A phenylalanine stands out on one strand of this target, a PH domain-containing protein from Actinomycetes, in a site that also offers backbone edges and several charged side chains. The binder is a minibinder of 85 residues. All structures and binding changes here come from computational prediction, and none is measured.

Target sequence: MADTSTTDHQGWVEGLDRLTKDREGQDVTIEVLDRSFGDQREVERLPFAYTSYDPKDDVVIVAVGGSSSSHPVVLRHLVPHPSEVDIDPAAGAFRVVEQDGTTTIVSFFPRSGG

Starting binder sequence: MARDYRVTVRFYDARTGELIREREAIVTADARRPEYAYELRPRPGNPAGLEIVITLDGESARVPKRFRDRSGRPIEIRVETRELR

At the start, the binder's Phe11, Ile20, Arg21, Phe67, Asp69 and Ile75 gather around that ring, target Phe37. On the binder's second strand, Ile26 and Thr28 pair backbone to backbone with target Arg76 and Val74. Binder Arg21 and Arg23 form salt bridges with target Asp34, and binder Arg43 with target Glu31 and Asp39. Each step makes one or more substitutions in the best design so far, called the parent, and is judged against it.

Problem: In step 1, what does A48M do in a binder loop?

Solution: It is predicted to be harmless, and the parent stays. Ala48 only grazes target Phe37, and methionine does no more than graze Phe37 and Asp39. The longer, flexible chain apparently finds no snug fit.

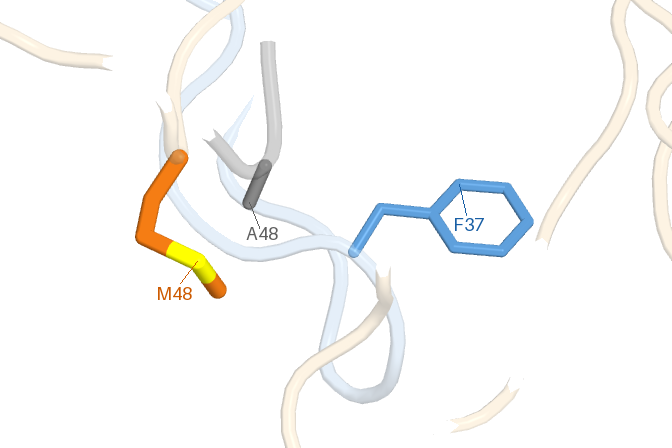
A48M beside target Phe37, with the old side chain gray, the new one orange and the target blue. The close-ups each come from a single predicted structure, whose polar contacts are dashed; the description keeps to bonds found in a majority of the models.

Problem: Step 2 combines L40K, on the binder's third strand, with R73A, on its sixth. How does the pair fare?

Solution: Predicted binding is about level, so neither is kept. Position 40 has no lasting target contact as leucine or lysine, and Ala73 gives up only a faint touch on target Ser36. Elsewhere, binder Asp30 gains a hydrogen bond to target His71, while binder Arg23 loses its salt bridge to Asp34.

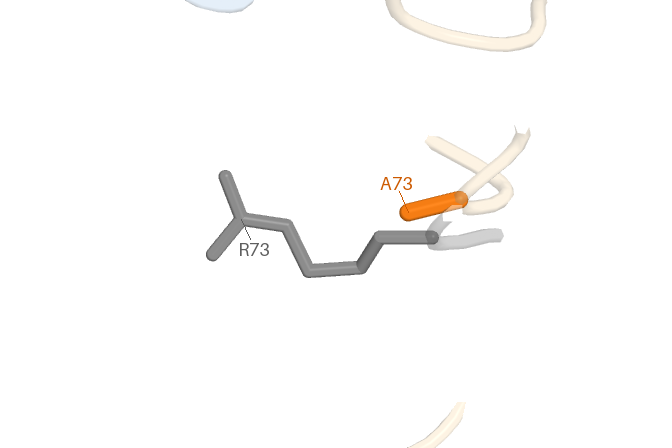
R73A, with the old binder laid onto the new pose and no target residue near enough to draw.

Problem: What happens in step 3, when the loop alanine takes the substitution A48V?

Solution: This is a predicted gain, and Val48 enters the parent. Where alanine skims target Phe37, valine rests against it. Since methionine brings no benefit here, the likely lesson is shape: a short, branched hydrophobic group meets the ring with little flexibility to give up.

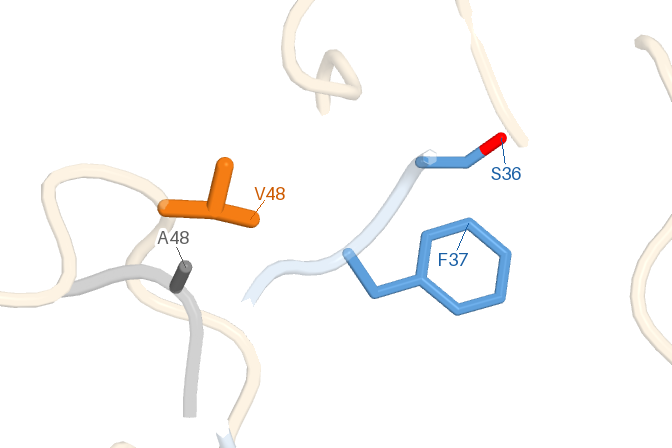
A48V with target Ser36 and Phe37.

Problem: Step 4 tries R43L, in the loop after the binder's third strand. What is the effect?

Solution: The substitution is predicted to be harmful and is dropped. In this parent's model, Arg43 simply lies against target Asp39, as does leucine. Elsewhere, binder Asp69 leaves target Ser36 and binder Ile20 meets Phe37. A positive charge is lost near acidic residues, but the contacts do not clearly explain the result.

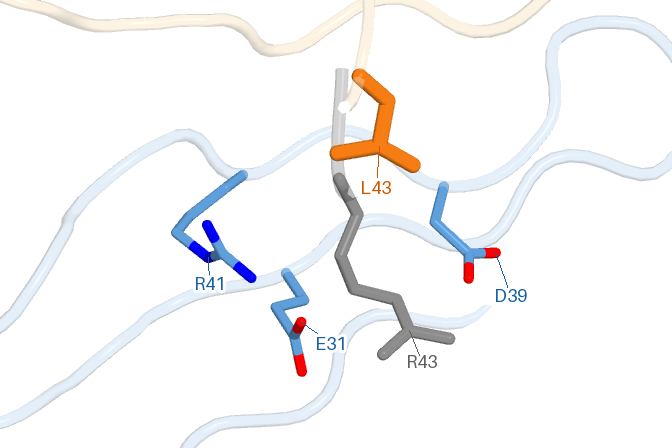
R43L with target Glu31, Asp39 and Arg41.

Problem: How does R41Y, on the binder's third strand, affect step 5?

Solution: There is no appreciable predicted change, and the parent stands. The binder's arginine brushes target Gln40, and tyrosine brushes target Gln40 and Arg41. Neither is firmly engaged in this pose, which may be why the exchange matters little.

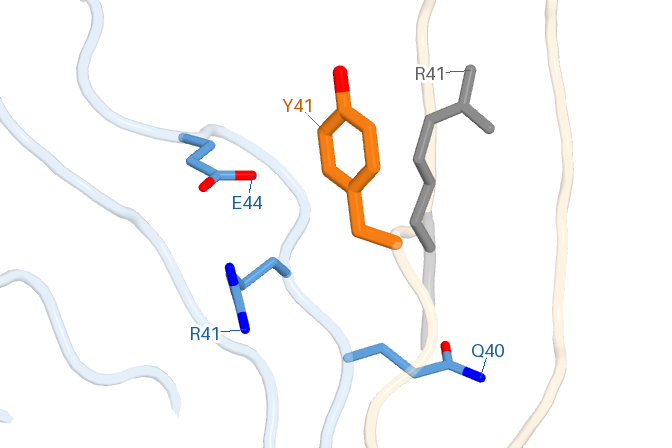
Binder R41Y with target Gln40, Arg41 and Glu44.

Problem: Step 6 makes two loop substitutions, V48A and L50I. Where do they leave the design?

Solution: Together they are predicted to be neutral and are not adopted. Ala48 falls back to a light touch on target Phe37. Leu50 skims Phe37 and Gln40, whereas Ile50 makes a backbone hydrogen bond with target Arg41. That bond may offset the loss of valine, though L50I is never tested alone.

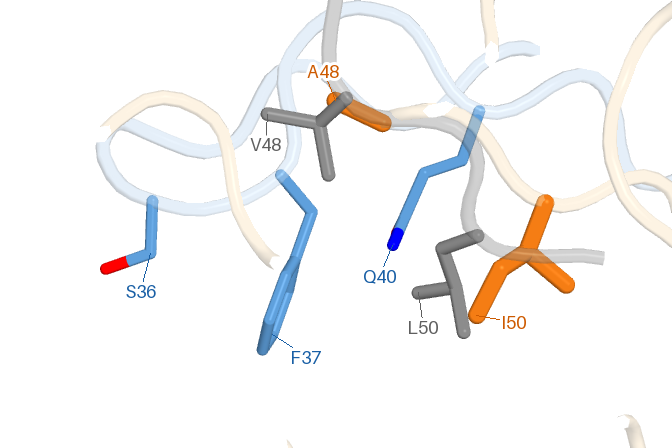
L50I and V48A with target Ser36, Phe37 and Gln40.

Problem: In step 7, what follows from T28D on the binder's second strand?

Solution: A predicted loss follows, so Thr28 stays. Both residues pair with the backbone of target Val74 and lie against it, and binder Val27 and Ala31 even add contacts, so no broken interaction accounts for this. Plausibly, aspartate suits a strand less well than branched threonine and puts a charge beside a hydrophobic residue.

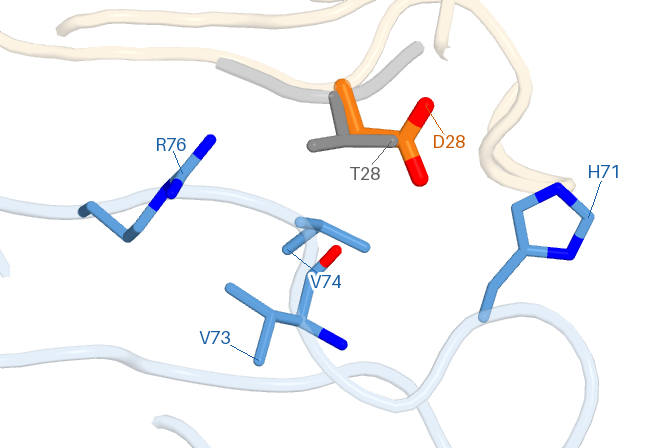
T28D with target His71, Val73, Val74 and Arg76.

Problem: What does R70L, in the loop after the binder's fifth strand, bring in step 8?

Solution: It is predicted to be helpful, and Leu70 is carried forward. Like arginine, leucine pairs with the backbone of target Ser36 and nestles against it. Binder Arg43 also gains contact with target Glu31. The local contacts are unchanged, so any reason is tentative, but shedding a positive charge near target Arg35 may help.

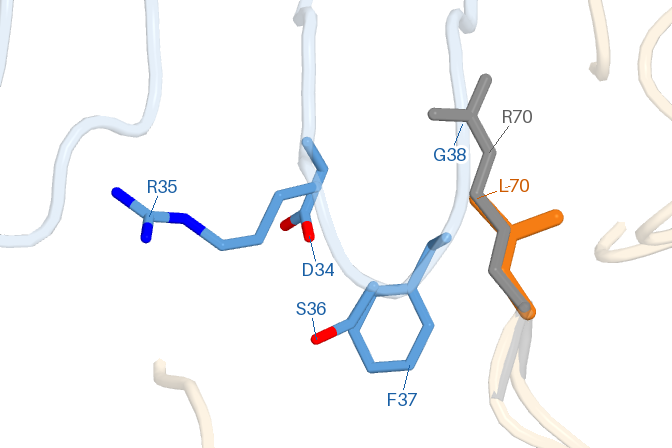
R70L with target Asp34, Arg35, Ser36, Phe37 and Gly38.

Problem: Step 9 joins F11W, on the binder's first strand, to R43Y. What is the outcome?

Solution: The predicted loss is large, and both are discarded. Trp11 still contacts target Phe37. Tyr43 hydrogen-bonds to target Glu31 and Arg41, but lacks arginine's salt bridge to Glu31 and backbone bond with Asp39. Backbone pairing also disappears between binder Glu24 and target Leu78, and between the Arg41 residues of the two chains. The bulkier rings may push the strands apart, though neither can be blamed alone.

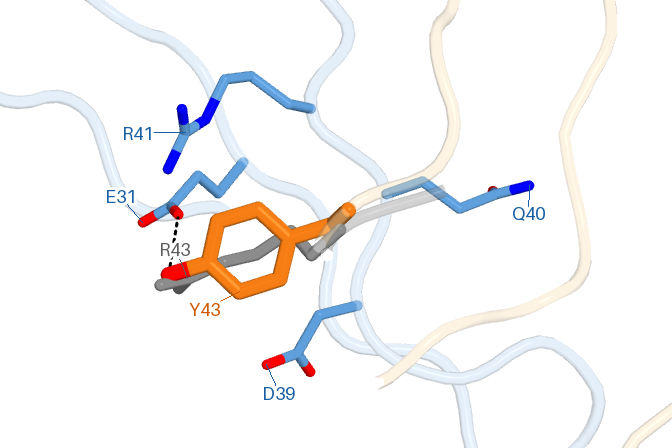
R43Y with target Glu31, Asp39, Gln40 and Arg41.

Problem: Step 10 applies R43L to the parent that carries Leu70. How does it do here?

Solution: This time it is predicted to be harmless, and the parent is unchanged. Leucine retains the backbone bond with target Asp39 and the close fit against Glu31, Asp39, Gln40 and Arg41. It gives up the salt bridge to Glu31 but also removes a positive charge near target Arg41, effects that may cancel. The contrast with step 4 shows that a substitution's value depends on its parent.

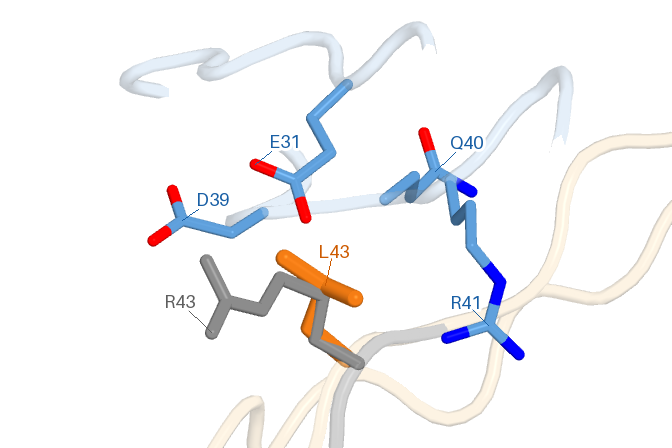
R43L with target Glu31, Asp39, Gln40 and Arg41.

Problem: In step 11, what comes of A37V and E39A, both on the binder's third strand?

Solution: They give a predicted gain, and both join the parent. Neither new residue holds a target contact, and the old Glu39 only skirts target Arg41 and Glu42. Their neighbours shift instead: binder Tyr36 meets target Leu75, Leu40 reaches Phe37, and binder Arg41 gains a backbone hydrogen bond to Gln40, while some contact with Glu42 is lost. The benefit looks indirect, perhaps from valine's preference for strands or from removing an acid near Glu42.

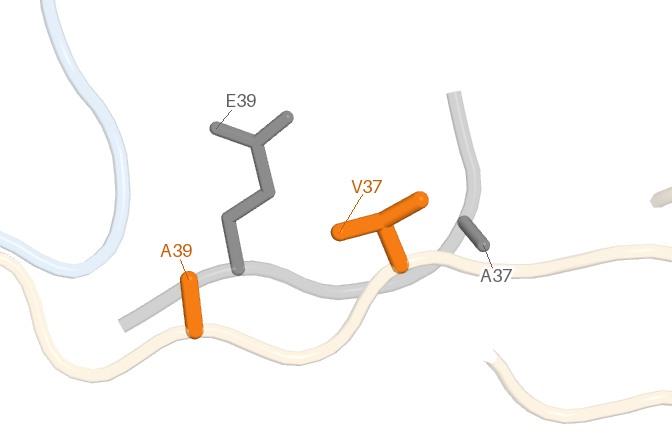
E39A and A37V, with no target residue near enough to draw.

Problem: Step 12 places two valines on that strand, L40V and P42V. What results?

Solution: The pair is predicted to be very harmful and is set aside. Leu40 touches target Phe37 and Gln40, while the shorter valine reaches only Gln40. Val42 sits closer against Gln40 than proline does, but binder Arg41, between the two, loses its hydrogen bonds to Gln40 and Glu42. Shorter reach or the loss of proline's rigidity could be responsible.

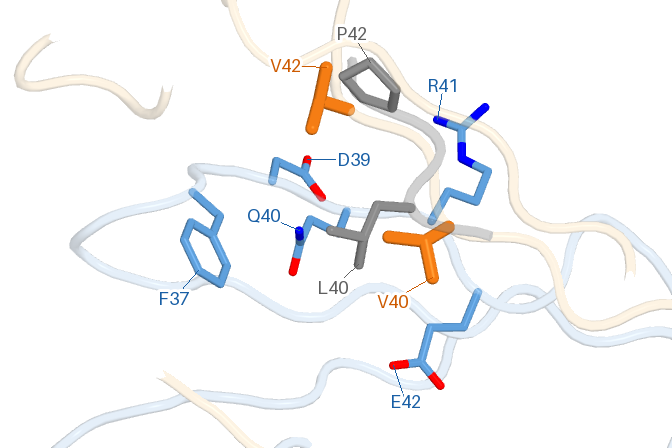
P42V and L40V with target Phe37, Asp39, Gln40, Arg41 and Glu42.

Problem: What does R41Y do in step 13, in the parent with Val37 and Ala39?

Solution: Here it brings a large predicted loss, and arginine stays. Tyrosine keeps the backbone pairing with target Arg41, but the hydrogen bonds to Gln40 and the Glu42 backbone vanish. Binder Leu40 also leaves Phe37, and binder Arg43 loses its backbone bond with Asp39. The binder's Arg41 is far more engaged than in step 5, which probably explains why replacing it now costs so much.

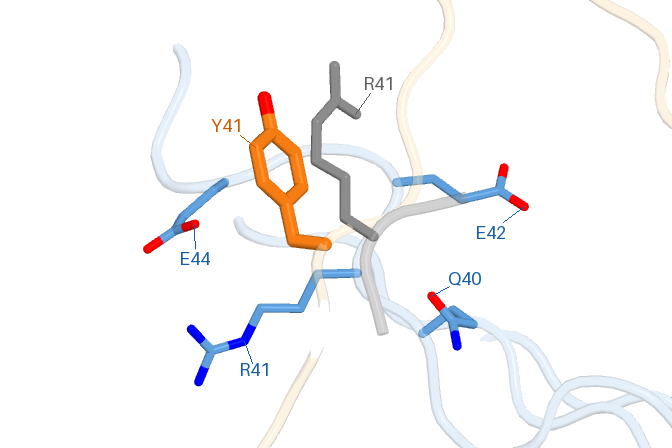
Binder R41Y with target Gln40, Arg41, Glu42 and Glu44.

Problem: How does step 14 turn out, with E24M on the binder's second strand and F67N on its fifth?

Solution: It is a predicted loss, so the parent holds. Met24 preserves the backbone pairing with target Leu78 and adds contact with Pro80. Small, polar Asn67, however, loses the hold that phenylalanine has on target Phe37. Thinning the hydrophobic cover of that ring is the likelier cause, although the substitutions are not separated.

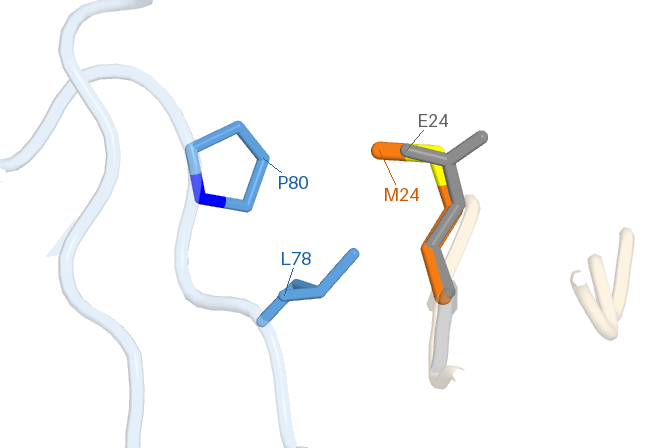
E24M with target Leu78 and Pro80.

Problem: Step 15 combines A25L on the binder's second strand with the loop substitutions E35P and R43L. What is their joint effect?

Solution: They are predicted to be strongly harmful, and none is retained. Leu25 presses on target Leu75, which alanine only skims, but neighbouring binder Glu24 loses its backbone pairing with Leu78. Position 35 has no lasting target contact either way. Leu43 trades the Glu31 salt bridge for broader contact. Crowding at position 25 or a loop strained by proline might be the trouble.

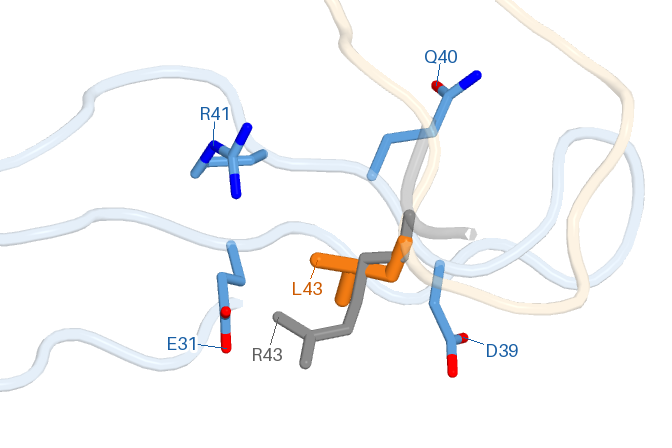
R43L with target Glu31, Asp39, Gln40 and Arg41.

Problem: In step 16, R43L comes with L40M and the loop substitution Y36P. What do they yield?

Solution: The result is a predicted gain, and all three are kept. Pro36 gives up tyrosine's contact with target Leu75 and just brushes Val73, while binder Val27 and Ala29 settle against Leu75 and Val73, respectively. Met40 lies along Gln40 and Glu42 rather than reaching Phe37. Leu43 again exchanges the salt bridge for broad contact and keeps its backbone bond with Asp39. The strands may seat better overall, but no single substitution can take the credit.

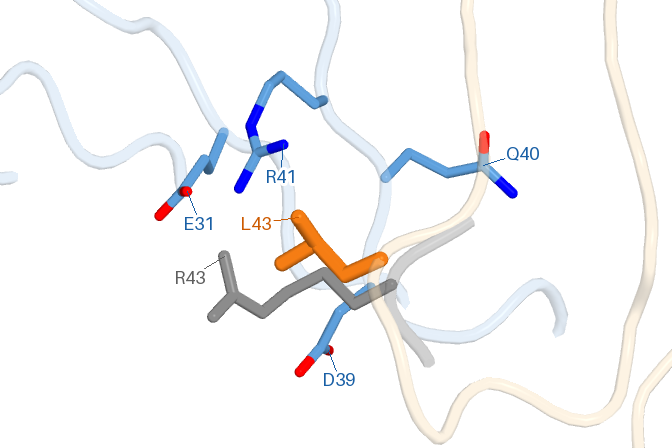
R43L with target Glu31, Asp39, Gln40 and Arg41.

Problem: What does R41D, on the binder's third strand, do in step 17?

Solution: It causes a large predicted loss and is rejected. Backbone pairing with target Arg41 gives way to a backbone hydrogen bond to Gln40, and binder Val27, Ala29 and Val37 come away from target Leu75 and Val73. Aspartate might seem a good partner for the target's arginine, but no salt bridge forms. Its poor fit in strands may instead unsettle the pairing.

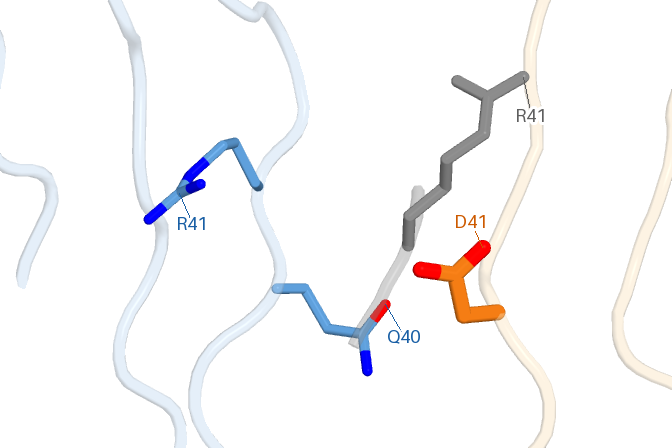
Binder R41D with target Gln40 and Arg41.

The best design overall is the one from step 16, carrying Y36P, A37V, E39A, L40M, R43L, A48V and R70L. It is predicted to bind far better than the start, with a confidently modelled interface.

Final binder sequence: MARDYRVTVRFYDARTGELIREREAIVTADARRPEPVYAMRPLPGNPVGLEIVITLDGESARVPKRFRDLSGRPIEIRVETRELR

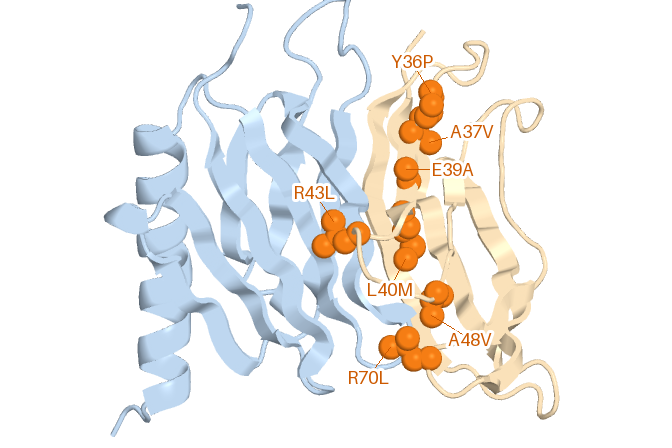
The final complex, with the target pale blue, the binder pale orange and side chains that differ from the start as orange spheres.

The predictions favor a binder that surrounds target Phe37 with hydrophobic side chains: phenylalanines at 11 and 67, a compact valine at 48 and leucine at 70. They also favor backbone pairing along two target strands, with binder Glu24, Ile26 and Thr28 meeting Leu78, Arg76 and Val74, and binder Arg41 and Leu43 meeting target Arg41 and Asp39. Small hydrophobic residues at binder positions 27, 29 and 37 cover target Leu75 and Val73. Salt bridges from binder Arg21 and Arg23 to Asp34, and from binder Asp4 to Arg76, complete the interface, though no step tests them directly.

The predictions argue against aspartate at binder positions 28 and 41, and against tyrosine at 41 once that strand is engaged. Combinations that add bulk at 11 and 43, strip the ring from 67, put valines at 40 and 42, or pair Leu25 with Pro35 also fare poorly. Leucine at 43 is favored only alongside Pro36 and Met40, so it needs judging afresh in each parent.